# Refining a nanobody against TusB

The nanobody covers a mixed surface on the sulfur relay protein TusB from Asgard group archaea: a helix rich in valine, neighbouring strands bearing a tryptophan, and a polar edge with two histidines. All structures and binding effects here are computed rather than measured, so they may be mistaken.

TusB: MSHSRVVVDMMKYLIWLSSDCRDLTEIVGALKKGGHEVGILLVQDGTYLADKGCSESKKLKEFGTKLYASKHHVEERGIGNRLTTVVELVDVGKVVDVIMEEYDKVISL

Starting nanobody: QVQLQESGGGLVAAGGSLRLSCAASGNNVRFYLMGWYRQAPGKERELVASITSKGKIKYADSVKGRFTISRDNAKNTVYLAMASLKPEDTAVYYCAALVAEYDEETGEYPDFNLYWGQGTQVTVSS

Numbering runs sequentially along each chain, without an antibody scheme. Mutations are always in the nanobody, and the residues they contact belong to TusB. Each variant is built on and compared with the baseline, the best design so far.

## Asparagine 113 to aspartate

Asn113, in CDR3, lies against TusB's Gln44 and hydrogen bonds to it. With aspartate, the variant is a better predicted binder and becomes the baseline. The hydrogen bond moves to Trp16, whose indole NH plausibly suits a carboxylate.

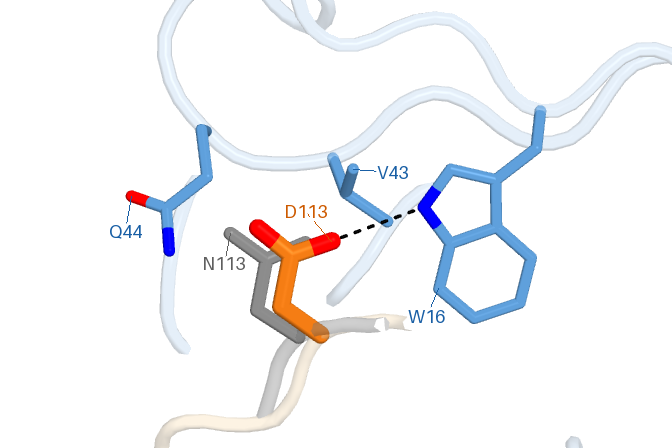
Asparagine 113 (old, gray) to aspartate (new, orange), with TusB's Trp16, Val43 and Gln44 in blue. Dashes in these pictures mark polar contacts in a single prediction; the description keeps to bonds found in a majority of the models.

## Tyrosine 32 and leucine 33 to phenylalanine

In CDR1, Tyr32 touches Val92 and Val96, while Leu33 touches Ile99 and Met100. Predicted binding is about level, so the baseline stays. The new rings keep these contacts except Val96, apparently exchanging one adequate hydrophobic fit for another.

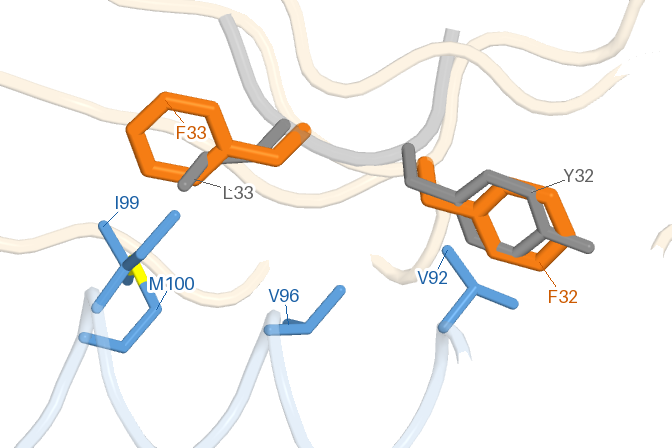
Tyrosine 32 and leucine 33 to phenylalanine, beside TusB's Val92, Val96, Ile99 and Met100.

## Lysine 56 to arginine, leucine 98 to isoleucine

Lys56, in CDR2, forms a salt bridge with Glu101. Leu98, in CDR3, rests against Trp16, Val92, Val95 and Val96. The pair brings a predicted gain and is carried forward. Arg56 adds a bridge to Asp97 and contact with Met100, while Ile98 keeps only Trp16. This variant cannot separate their contributions.

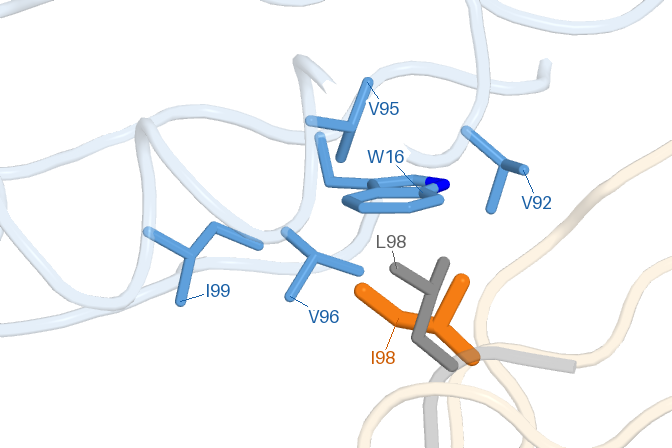
Leucine 98 to isoleucine, with TusB's Trp16, Val92, Val95, Val96 and Ile99.

## Arginine 56 to methionine

Arg56 bridges Asp97 and Glu101 and leans on Met100. Methionine makes little predicted difference and is not adopted. Only the Met100 contact survives, suggesting that the salt bridges contribute little, as is common near solvent.

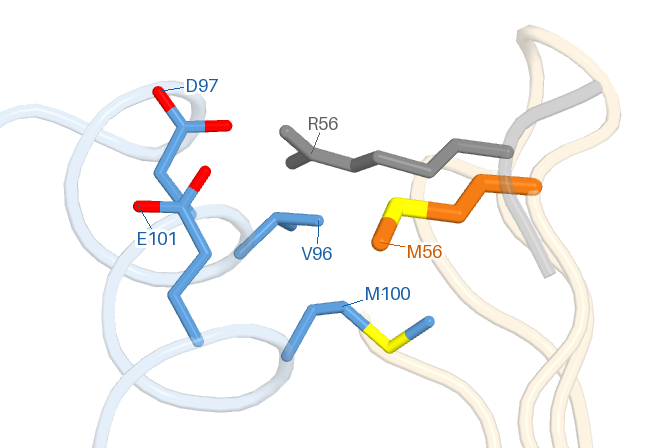
Arginine 56 to methionine, near TusB's Asp97, Met100 and Glu101.

## Proline 110 to histidine, phenylalanine 112 to valine

In CDR3, Pro110 touches His72, and Phe112 nestles among Trp16, Val43, Ser70, Asp91, Val92 and Val95. The predicted loss is large, and both mutations are dropped. His110 hydrogen bonds to His72, but Val112 reaches only Trp16 and Val92, and the Asp113 bond to Trp16 disappears. An underfilled pocket is a likely cause, though histidine may share responsibility.

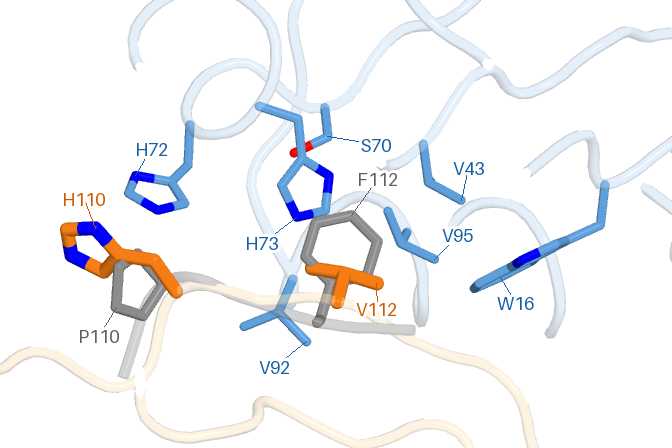
Proline 110 to histidine and phenylalanine 112 to valine, with TusB's Trp16, His72, Val92 and Val95.

## Arginine 56 to serine

Serine replaces the arginine that reaches Asp97, Met100 and Glu101. Predicted binding holds steady, and arginine stays. Ser56 only grazes Met100, so length seems as dispensable here as charge.

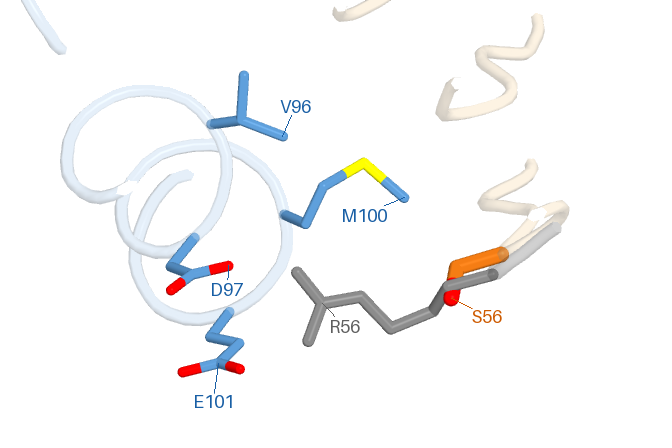
Arginine 56 to serine, near TusB's Asp97, Met100 and Glu101.

## Proline 110 to glutamine

Pro110 contacts only His72. Glutamine gives a better predicted binder, the new baseline. It touches His72, Asp91 and Val92 and hydrogen bonds to the Val92 backbone, probably because its longer side chain carries an amide within reach. Elsewhere, the nanobody's Glu44 gains a salt bridge with TusB's Lys105.

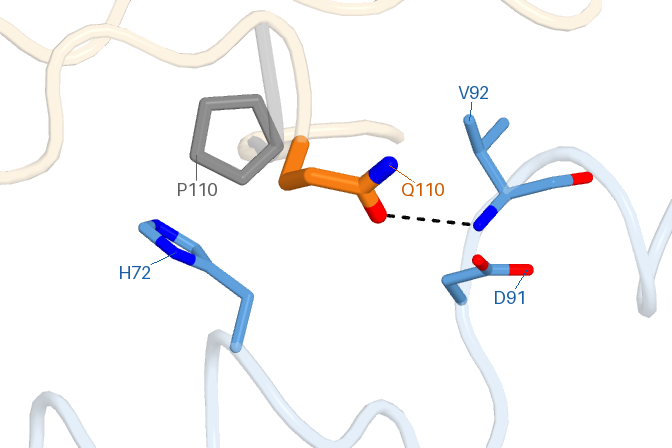
Proline 110 to glutamine, with TusB's His72, Asp91 and Val92.

## Arginine 56 to lysine, aspartate 111 to asparagine

Arg56 now contacts Met100 and bridges Glu101. Asp111 hydrogen bonds to Gln44 and His73, touches His72 and sits near the like-charged Glu76. The prediction hardly moves, leaving the baseline in place. Both replacements preserve the main contacts, which may explain the tie.

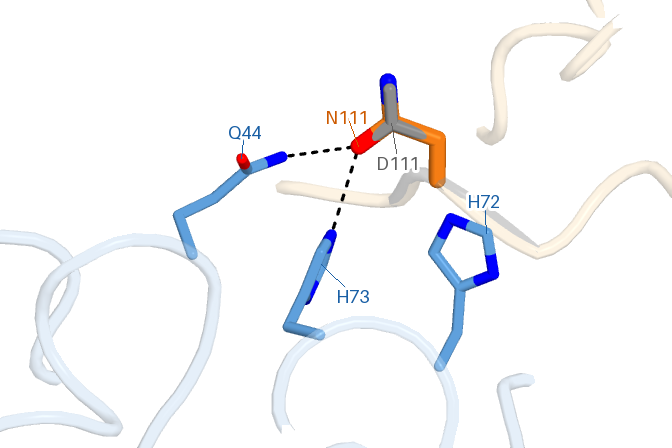
Aspartate 111 to asparagine, with TusB's Gln44, His72 and His73.

## Lysine 58 and isoleucine 98 to valine

Lys58, in CDR2, lies on Met100 and hydrogen bonds to the backbone of TusB's Ile99, Met100 and Tyr103. Ile98 touches Trp16. There is no clear predicted change, and neither valine is kept. They retain Met100 and Trp16, respectively, and new packing elsewhere may offset the lost backbone bonds.

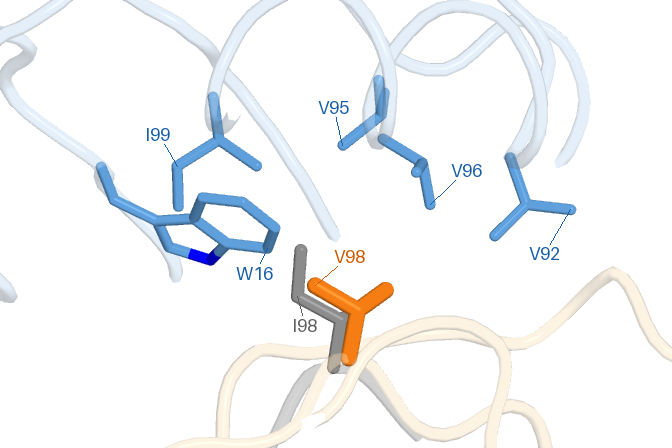
Isoleucine 98 to valine, with TusB's Trp16, Val92, Val95, Val96 and Ile99.

## Arginine 56 to threonine

Arg56 lies along Met100 and pairs with Glu101. The threonine variant is a comparable predicted binder, so the baseline stands. Thr56 scarcely reaches Met100, further evidence of a permissive position.

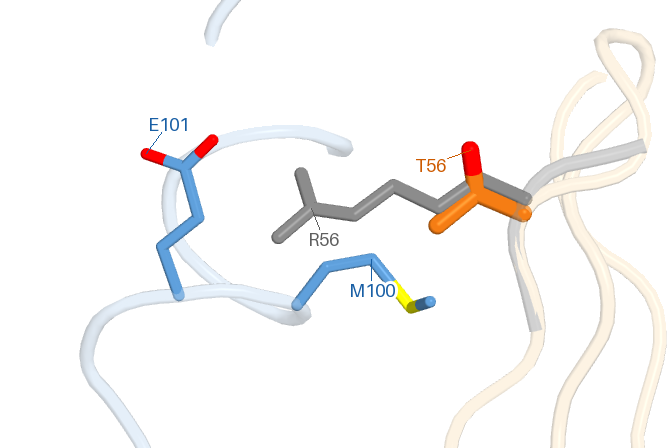
Arginine 56 to threonine, beside TusB's Met100 and Glu101.

## Aspartate 111 to asparagine

Asp111, bonded to Gln44 and His73 near Glu76, now changes alone. Predicted binding is essentially unchanged, and aspartate remains. Asparagine keeps both hydrogen bonds while removing the charge, so repulsion from Glu76 appears to cost little.

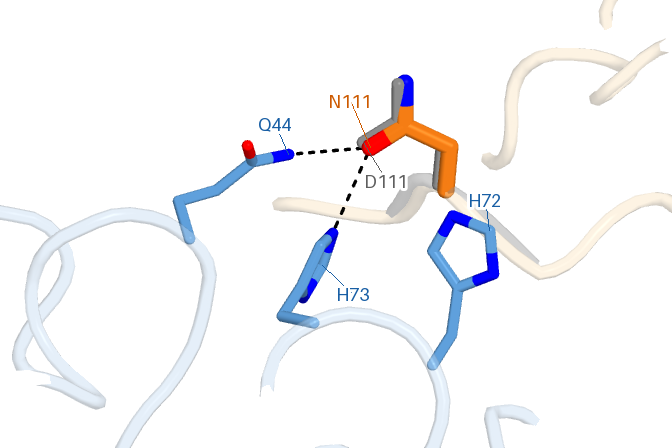
Aspartate 111 to asparagine, among TusB's Gln44, His72 and His73.

## Aspartate 103 to lysine, aspartate 113 to arginine

Asp103, in CDR3, touches His72 near Glu76. Asp113 bonds to Trp16 and touches Gln44. Reversing both charges yields a poorer predicted binder, which is set aside. Lys103 bridges Glu76, but Arg113 bonds to Gln44 instead of Trp16, and the nanobody's Glu44 loses its contacts. Arginine cannot accept the indole's hydrogen bond, a possible contributor.

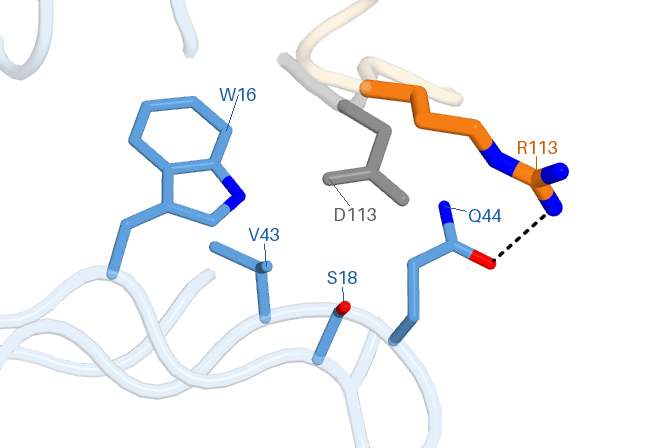
Aspartate 113 to arginine, with TusB's Trp16, Ser18, Val43 and Gln44.

## Aspartate 111 to glycine, phenylalanine 112 to isoleucine

Asp111 bonds to Gln44 and His73, while Phe112 sits among Trp16, Val43, Ser70, His73, Val92 and Val95. A large predicted loss follows, and the baseline is retained. The nanobody shifts, Gly111 loses both bonds, and Ile112 misses Trp16, Val43 and Ser70. Either a looser loop or the missing ring could be responsible.

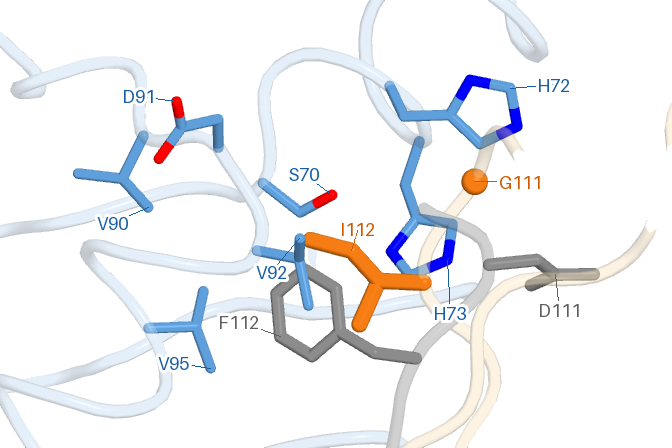
Aspartate 111 to glycine and phenylalanine 112 to isoleucine, with TusB's Ser70, His72, His73, Val92 and Val95.

## Threonine 106 to leucine, aspartate 113 to tyrosine

Thr106, in CDR3, just brushes His72, and Asp113 contacts Trp16 and Gln44. This variant is a poorer predicted binder and is discarded. Leu106 settles against His72, while Tyr113 touches only Gln44. Losing the Trp16 bond again accompanies a decline, though neither mutation is isolated.

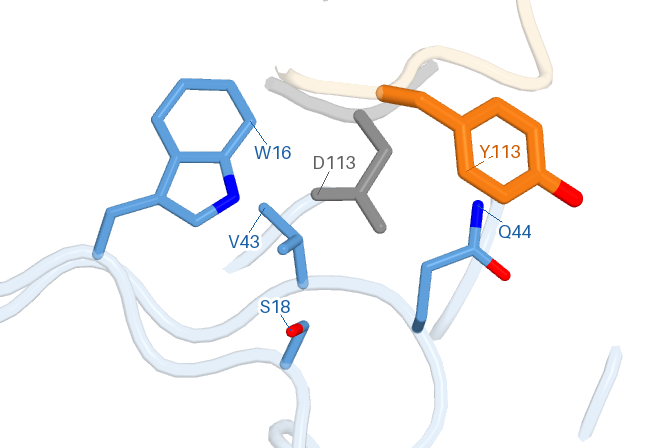
Aspartate 113 to tyrosine, with TusB's Trp16, Ser18, Val43 and Gln44.

## Serine 50 to glycine

Ser50, in CDR2, makes marginal contact with Met100. Glycine is neutral in the prediction and is not carried forward. The nanobody nevertheless shifts: its Tyr37 gains contact with Trp16 as its Glu44 leaves Tyr13 and Lys105, perhaps an even trade.

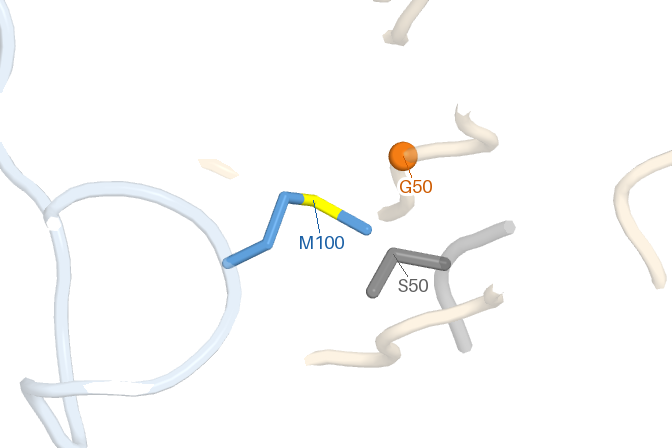
Serine 50 to glycine, beside TusB's Met100.

## Isoleucine 98 and phenylalanine 112 to tyrosine

Both residues touch Trp16, with Phe112 also reaching Val43, Ser70, His73, Val92 and Val95. The variant is a far poorer predicted binder and is dropped. No reliable binding arrangement emerges, so there are no contacts to interpret. Crowding by either tyrosine is conceivable.

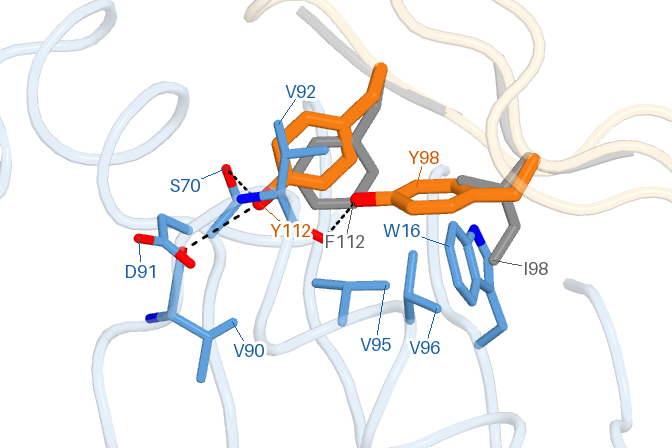
Isoleucine 98 and phenylalanine 112 to tyrosine, near TusB's Trp16, Ser70, Val92 and Val95.

## Phenylalanine 112 to asparagine

Phe112 occupies the pocket lined by Trp16, Val43, Val92 and Val95. Asparagine alone causes a large predicted loss, so phenylalanine stays. The model cannot place this variant with confidence. A small polar amide presumably cannot replace a ring in such hydrophobic surroundings.

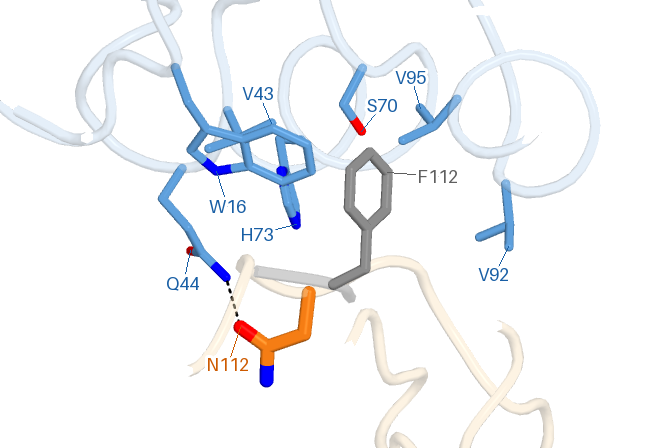
Phenylalanine 112 to asparagine, with TusB's Trp16, Val43, Val92 and Val95.

## What TusB wants from a binder

The best design carries asparagine 113 to aspartate, lysine 56 to arginine, leucine 98 to isoleucine and proline 110 to glutamine. It is a far better predicted binder than the start, with a confidently modelled interface.

Best design: QVQLQESGGGLVAAGGSLRLSCAASGNNVRFYLMGWYRQAPGKERELVASITSKGRIKYADSVKGRFTISRDNAKNTVYLAMASLKPEDTAVYYCAAIVAEYDEETGEYQDFDLYWGQGTQVTVSS

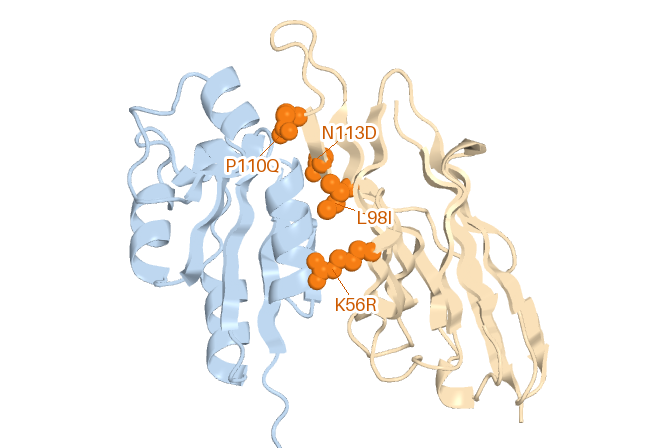
The whole complex, with TusB pale blue, the nanobody pale orange and the mutated side chains as orange spheres.

The predictions favor an interface carried by CDR3: phenylalanine at 112 in the hydrophobic pocket, aspartate at 113 accepting a hydrogen bond from Trp16, and glutamine at 110 reaching the Val92 backbone. Position 111 accepts aspartate or asparagine, both bonding to Gln44 and His73.

A branched aliphatic residue at 98 suits Trp16. Because position 56 tolerates such varied side chains, Ile98 may be the source of their shared gain, although its contacts do not show why. Hydrophobic residues at 32 and 33 cover the valine-rich helix.

Above all, the predictions argue against replacing Phe112, since every variant that does so fares much worse. More tentatively, they discourage bulky or positive residues at 113, and relying on extra salt bridges at the edge of the interface.